User: The target is a C-type lysozyme inhibitor domain-containing protein from Betaproteobacteria.

Target sequence: MKKTVLSLLAFALAACASVPEGMQKETPMNRVHYRCASGEQIEVRYFPLQGVAVLVREGRTLELQQQVSASGFWYSNGPTSLRGKGQQLTLEIGRMVPIQCEASDD

Starting nanobody, numbered sequentially: QVQLQESGGGLVQAGDSLRLSCAASGRSISKNGLGWFRQAPGKEREFVAASGWTTYYADSVKGRFTISRNNAKNTVYLQMNSLKPEDTAVYYCVAVYPVAQAYATKEDDYEYWGQGTQVTVSS

A model of the two together, with the target as the first chain:
Amino acid sequence: MKKTVLSLLAFALAACASVPEGMQKETPMNRVHYRCASGEQIEVRYFPLQGVAVLVREGRTLELQQQVSASGFWYSNGPTSLRGKGQQLTLEIGRMVPIQCEASDD
Amino acid sequence: QVQLQESGGGLVQAGDSLRLSCAASGRSISKNGLGWFRQAPGKEREFVAASGWTTYYADSVKGRFTISRNNAKNTVYLQMNSLKPEDTAVYYCVAVYPVAQAYATKEDDYEYWGQGTQVTVSS
Repeated sequence: MKKTVLSLLAFALAACASVPEGMQKETPMNRVHYRCASGEQIEVRYFPLQGVAVLVREGRTLELQQQVSASGFWYSNGPTSLRGKGQQLTLEIGRMVPIQCEASDD
Repeated sequence: QVQLQESGGGLVQAGDSLRLSCAASGRSISKNGLGWFRQAPGKEREFVAASGWTTYYADSVKGRFTISRNNAKNTVYLQMNSLKPEDTAVYYCVAVYPVAQAYATKEDDYEYWGQGTQVTVSS
């Protein structure tokens, strides 16, 4: 009896087994692309159940922790913050002028 | 742009069930936070249910109402069981993109609003 524990198989195989991904409209809900007022494009990966967002900018990644917010969302590691509501995102880096960004179509 | 159109409202008696549907167009809802609000005559609009990374319900409907979605049909639902006269209201389907929170319960968290469907529960 060498067919031990394909229980992990049951969860993993369901994700990609036979259906074209485009037909399911399965775009990862956690990944968002933004166009910023500077012309820059950035990517944010949200993990709200883990209290984390990952900023992907200029080929680098930066992990940010969710903060308590009265409205919308706020993620920060101190020097870098993402604040937003709906499609609007403000990127704050140190004492630089905040960068206004908007979620792009994808 | 997402356009939302509710349907399934009507007149029912207390204790009945009713299922509201909300058809979305213009963009897939698979990446959206979804929800329902309602407004009774002469009252402020109030949160009913949210579907984001998880689901969340107002205390007044918990256990009686269930939010669900079918991403392939681009549709969100509100199953309303054990209806009471105080559930009488216009029900609004709402959506927000992106889903950056576990769930959202405030009106201004949602960018897109349907026109509403009337639910009337008689005693």

Expert: All structures and outcomes here come from computation, not measurement, and real binding may differ.

User: With the starting nanobody as the baseline, would K31T/P98Y/A100L/D108E be a gain or a loss for binding?

Expert: A large predicted loss. In the baseline, K31 and D108 form salt bridges with the target's D106 and K85. CDR3 residues P98 and A100 pack on target V32 and on Y46 and F73, respectively. The variant cannot be placed reliably, so no single edit can be blamed.

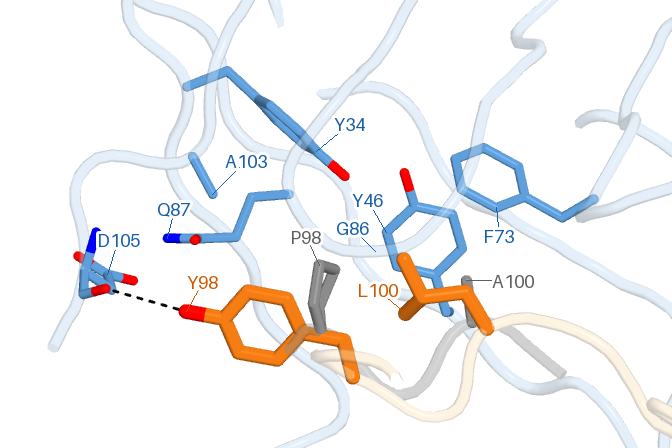
A100L and P98Y near target Y46, F73 and Q87, with old side chains gray, new ones orange and target residues blue. These views use one predicted model apiece and draw its polar contacts as dashes; the text follows the consensus of the predictions, so the two can differ.

User: Is V99E bad news for binding?

Expert: Yes, predicted binding suffers badly. In CDR3, V99 only grazes target Y46 and P48, while E99 makes a backbone hydrogen bond to target N30. The binder's D108 trades its salt bridge with target K85 for a backbone hydrogen bond, but these changes hardly explain so large a drop.

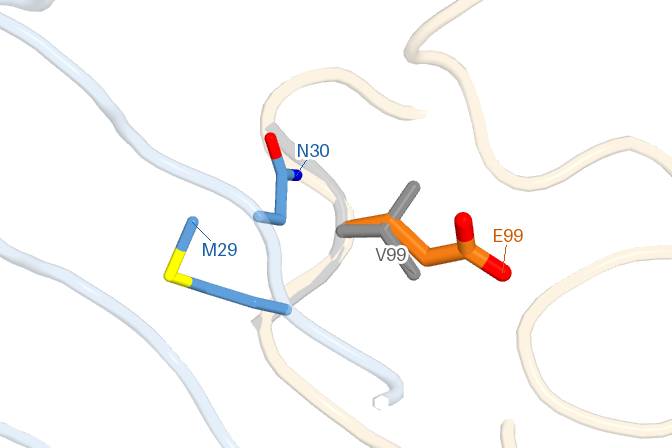
V99E beside target M29 and N30.

User: Is R27Y/W53I/Y97V/V99S a gain, a loss or neutral?

Expert: A large loss, as modelled, and the binder shifts position. In CDR2, W53 covers target M29, N30, P48 and L49, whereas I53 reaches only N30. V97 loses the backbone hydrogen bond to target Q87 and Y27 makes no lasting contact, though S99 engages N30. The smaller side chains at 53 and 97 may anchor the binder less well.

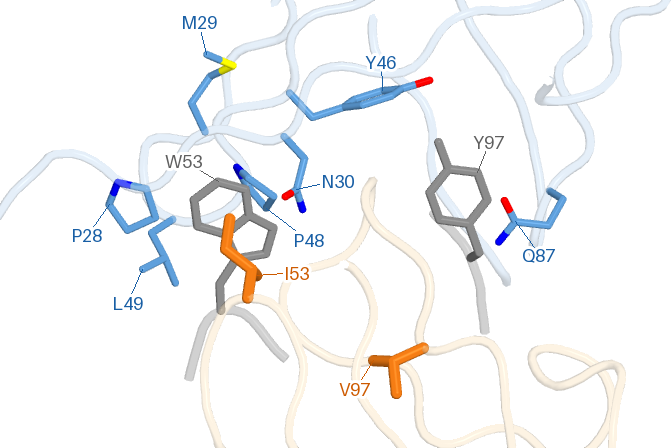
W53I and Y97V with target M29, N30, P48, L49 and Q87.

User: How does N32A/Q101G/A102N/E111D affect the favorability of binding?

Expert: It goes down sharply in the prediction, with no dependable binding arrangement. The baseline's Q101 rests on target G72 and F73, and its E111 hydrogen-bonds to target Q87. Glycine could remove that packing and loosen CDR3, but the edits cannot be separated.

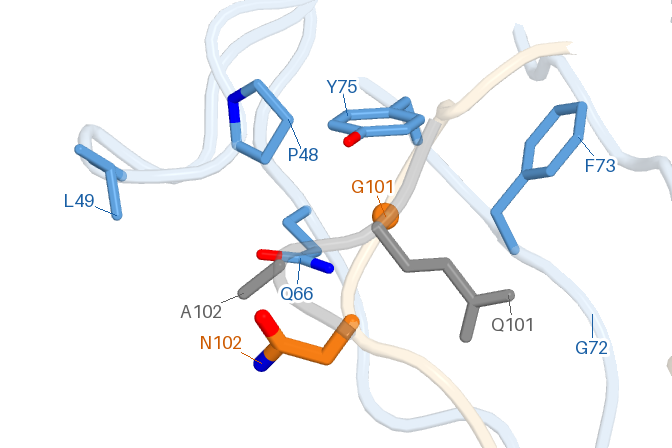
Q101G and A102N near target P48, L49, G72 and F73.

User: Would S30Y/K31A/Q101S/E111Y be expected to raise or lower binding?

Expert: Lower it, most likely. In CDR1, Y30 picks up packing on target E26, but A31 cannot keep the salt bridge to target D106. In CDR3, S101 only brushes target G72 and F73, and Y111 gives up the hydrogen bond to Q87. These losses seem to outweigh the added packing.

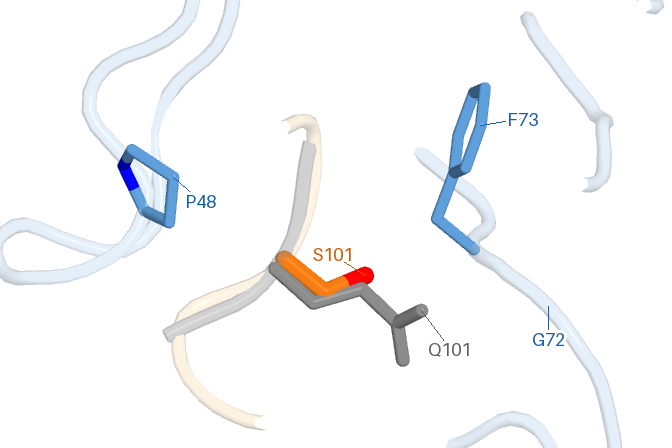
Q101S beside target P48, G72 and F73.

User: After S30D/G52P/P98L/A100T, does the binder hold the target more or less tightly?

Expert: Much less tightly, the prediction suggests, and its placement is uncertain. The baseline's P98 and A100 sit against target V32, Y46 and F73, where larger side chains may fit poorly. Proline at 52 could also distort CDR2.

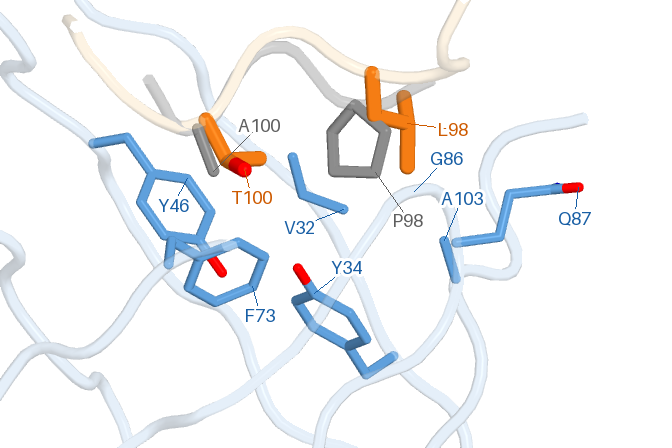
A100T and P98L near target V32, Y46 and F73.

User: Would W53M be a gain or a loss?

Expert: Neither: predicted binding is about the same, and the baseline stays. M53 keeps tryptophan's packing on target P48 and L49 and exchanges M29 and N30 for P28. A flexible, nonpolar side chain apparently serves this patch about as well as an aromatic ring.

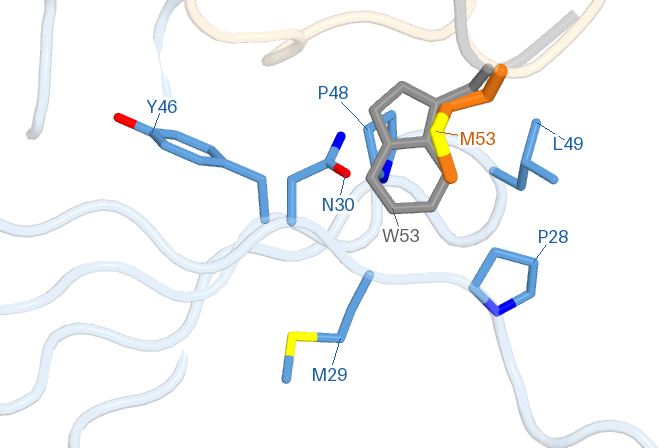
W53M with target P28, M29, N30, P48 and L49.

User: Is G52K bad news?

Expert: Yes, computed binding falls steeply. Neither residue at this CDR2 position makes steady contact with the target, and the binder even gains contacts through Q101 and A102, so the interface doesn't explain it. The loop may need glycine's small size or backbone freedom.

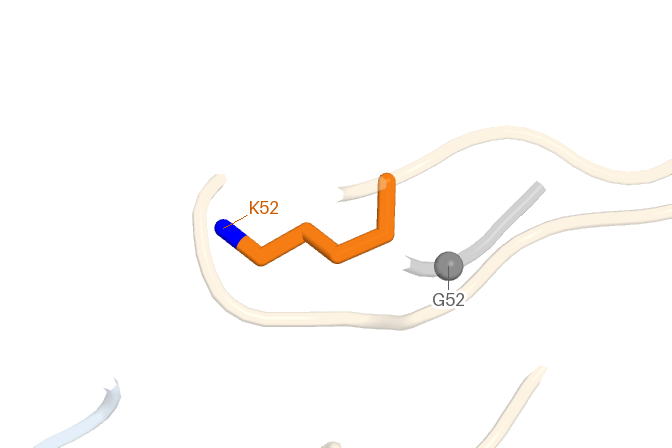
G52K, with no target residue close enough to be drawn.

User: How would you label G52Y/W53D/D109S/Y112V?

Expert: A large predicted loss, with no trustworthy model of the complex. The edits replace G52 again and put a charge where W53 meets a mostly nonpolar patch. They also change D109 and Y112, which hydrogen-bond to target G72 and Q87. Any of these could contribute.

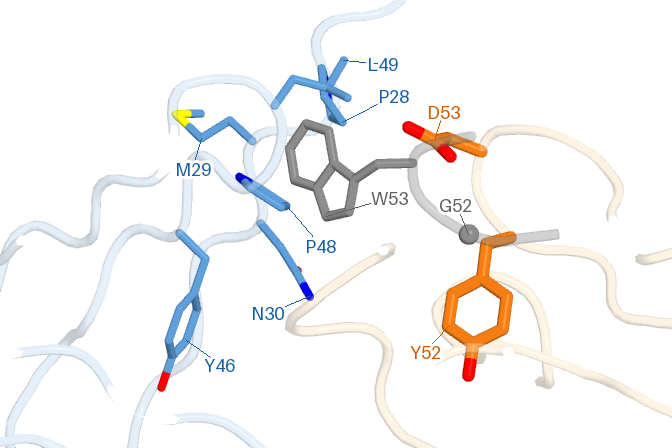
W53D and G52Y near target M29, N30, P48 and L49.

User: What does A104L do to the favorability of binding?

Expert: It goes up in the prediction, making this the new baseline. Neither alanine nor leucine at this CDR3 position holds a contact with the target. Elsewhere, the binder's T54 and A102 gain packing on target L49 and P48, and Q101 takes over from D109 in hydrogen-bonding to the target's G72 backbone. Leucine may act indirectly, by supporting the loop's shape.

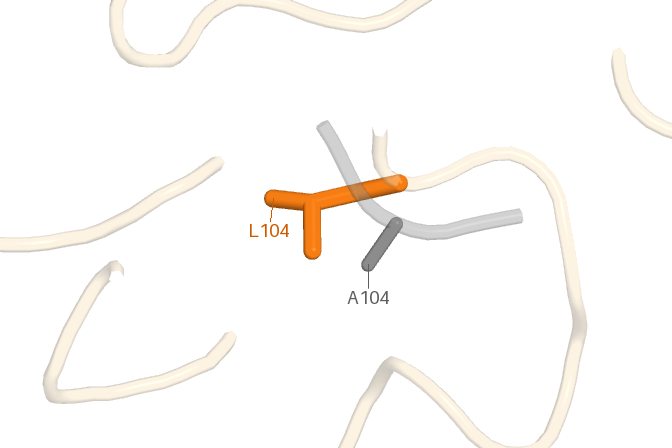
A104L, with no target residue near enough to be shown.

User: Would W53E/Y97R/A100L/E111N raise or lower binding relative to that baseline?

Expert: It is expected to lower it greatly, and no convincing binding mode emerges. Charges replace W53 and Y97, the latter now packed on target V32 and A103. A100 also grows, and E111, which bonds to the target's Q87 backbone, is changed. Charges on nonpolar surfaces are plausible culprits, though none is tested alone.

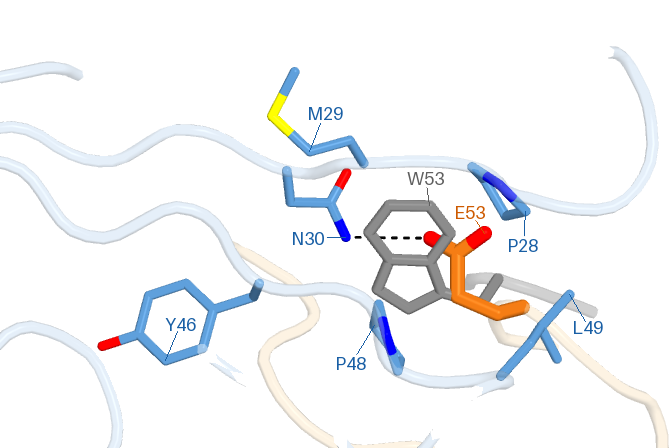
W53E with target M29, N30, P48 and L49.

User: After A102L, is binding tighter or weaker?

Expert: Weaker, as modelled. Leucine extends this CDR3 residue's packing from target P48 to L49. However, the binder's T54 leaves L49, and Q101 loses its hydrogen bond to target G72 and its packing on F73. In this setting, the extra bulk seems to unsettle neighboring contacts.

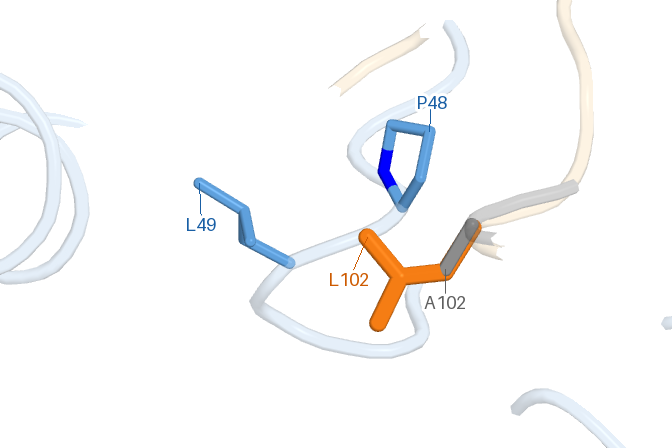
A102L beside target P48 and L49, with the old binder laid onto the new pose.

User: Would P98Y alone be a gain or a loss?

Expert: A predicted loss. Tyrosine keeps proline's contact with target V32 and also reaches Q87, A103 and D105. New hydrogen bonds form elsewhere, but the binder's Y97 loses its backbone pairing with Q87, and Q101 comes off target F73. Proline may hold CDR3 in a shape that matters more than the added contact.

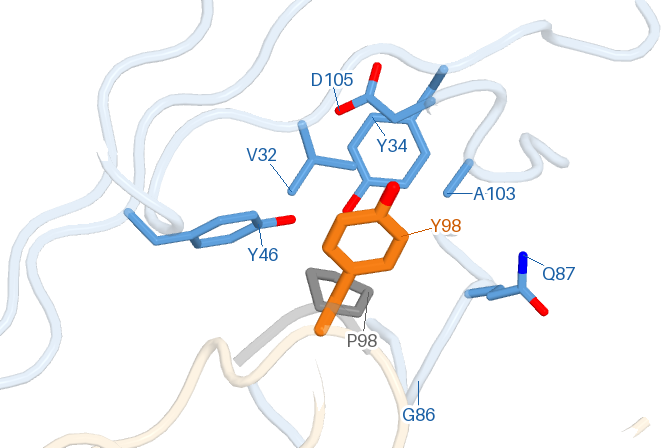
P98Y with target V32, Q87, A103 and D105.

User: Is G26F/W53M/V99E/A102L bad news?

Expert: No, good news: predicted binding rises, and this becomes the baseline. M53 packs on target P28, M29, P48 and L49, E99 makes a backbone hydrogen bond to N30, and L102 covers P48 and L49. F26 has no steady contact, but the binder's K31, also in CDR1, now engages target N30 and the R31 backbone.

Tried singly, W53M is neutral and V99E and A102L are unfavorable. The gain could come from F26, from the combination or from the surrounding sequence, which now includes L104.

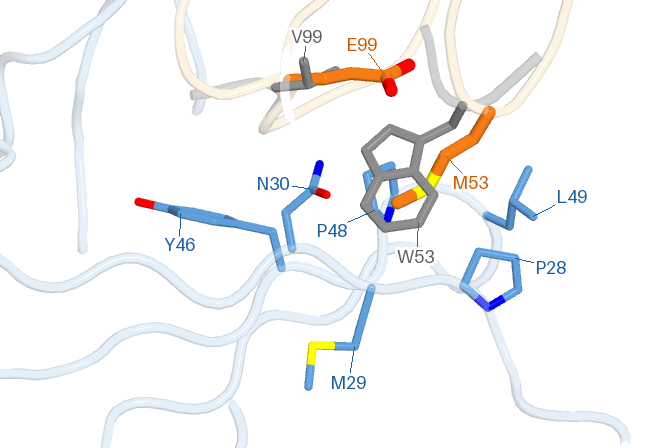
W53M and V99E with target P28, M29, N30, P48 and L49.

User: Gain, loss or neutral for I29L/M53W/E99V/L102Q?

Expert: A large computed loss. W53 still covers its patch, and V99 keeps the bond to target N30, so that bond doesn't require glutamate. Q102 touches target L49 but no longer P48, the binder's K31 lets go of target N30 and R31, and Y97 leaves V32. L29 makes no stable contact but could alter CDR1. The cause remains unresolved.

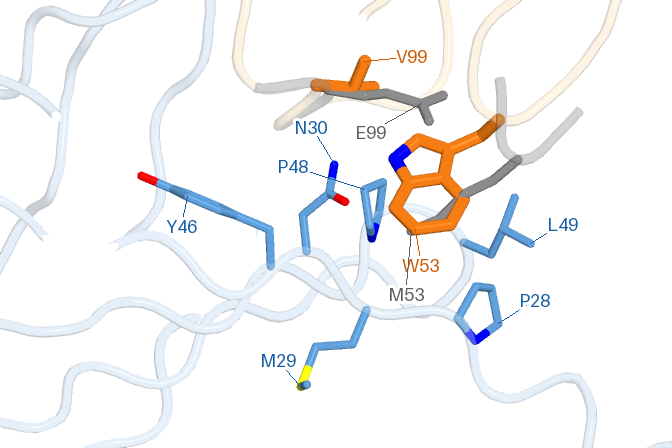
M53W and E99V with target M29, N30, P48 and L49.

User: How does N32S/G33A/L102D/E111D affect the favorability of binding?

Expert: It is predicted to go up, and all these edits join the baseline. D111 exchanges glutamate's contacts with target G86 and Q87 for a salt bridge with K85. D102 still packs on target P48 and L49 despite its charge, while S32 and A33 in CDR1 have no steady target contact. The salt bridge may help, but no edit is isolated, and E111D also appears in an earlier unfavorable combination.

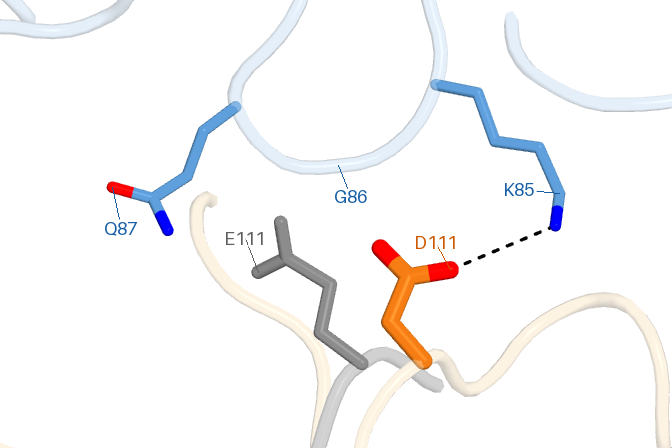
E111D beside target K85, G86 and Q87.

User: Would D102G raise or lower binding?

Expert: Lower it, and by a lot in the prediction. Aspartate packs on target P48 and L49, whereas glycine only skims P48 and Q66. The binder's Q101 also loses its hydrogen bond to target G72. A side chain at 102 probably both supplies packing and steadies the loop.

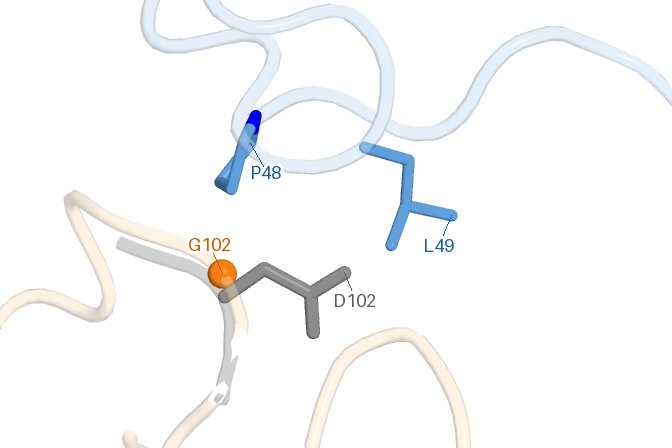
D102G beside target P48 and L49.

User: Which design comes out best overall?

Expert: The one carrying G26F/N32S/G33A/W53M/V99E/A102D/A104L/E111D. Its predicted binding is far better than the start's, and its interface is modelled with confidence.

Final sequence: QVQLQESGGGLVQAGDSLRLSCAASFRSISKSALGWFRQAPGKEREFVAASGMTTYYADSVKGRFTISRNNAKNTVYLQMNSLKPEDTAVYYCVAVYPEAQDYLTKEDDYDYWGQGTQVTVSS

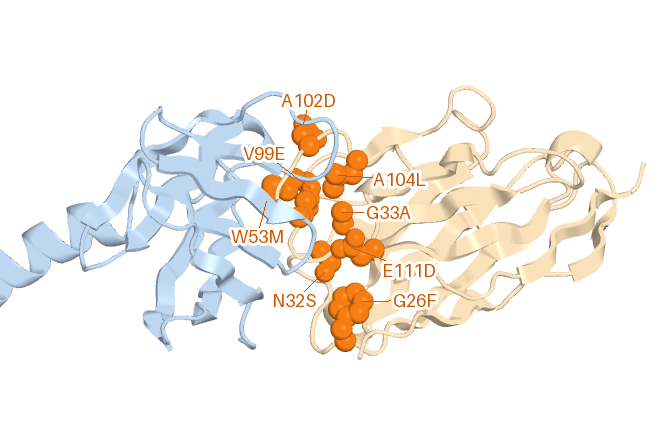
The whole final complex, with the target pale blue, the binder pale orange and side chains that differ from the start as orange spheres.

User: What does this target want from a binder?

Expert: The predictions favor an interface carried mainly by CDR3. Its Y97 pairs backbones with target Q87, P98 rests on V32, a small A100 fits against Y46 and F73 while its backbone bonds to Y75, and Q101 meets G72 and F73. Acidic D108 and D111 pair with target K85, and Y112 hydrogen-bonds to Q87. Leucine at 104 appears to help indirectly.

Outside CDR3, they favor a long nonpolar side chain at 53, methionine or tryptophan, over target P48 and L49. The binder's K31 and the backbone at 99 engage the target around N30. The best side chains at 99 and 102 depend on context, with glutamate and aspartate in the final design.

The predictions argue against replacing G52, putting tyrosine at 98 or stripping 102 to glycine. Charges at 53 or 97, larger residues at 100 and smaller ones at 101 also look unfavorable, though that evidence comes only from combined edits.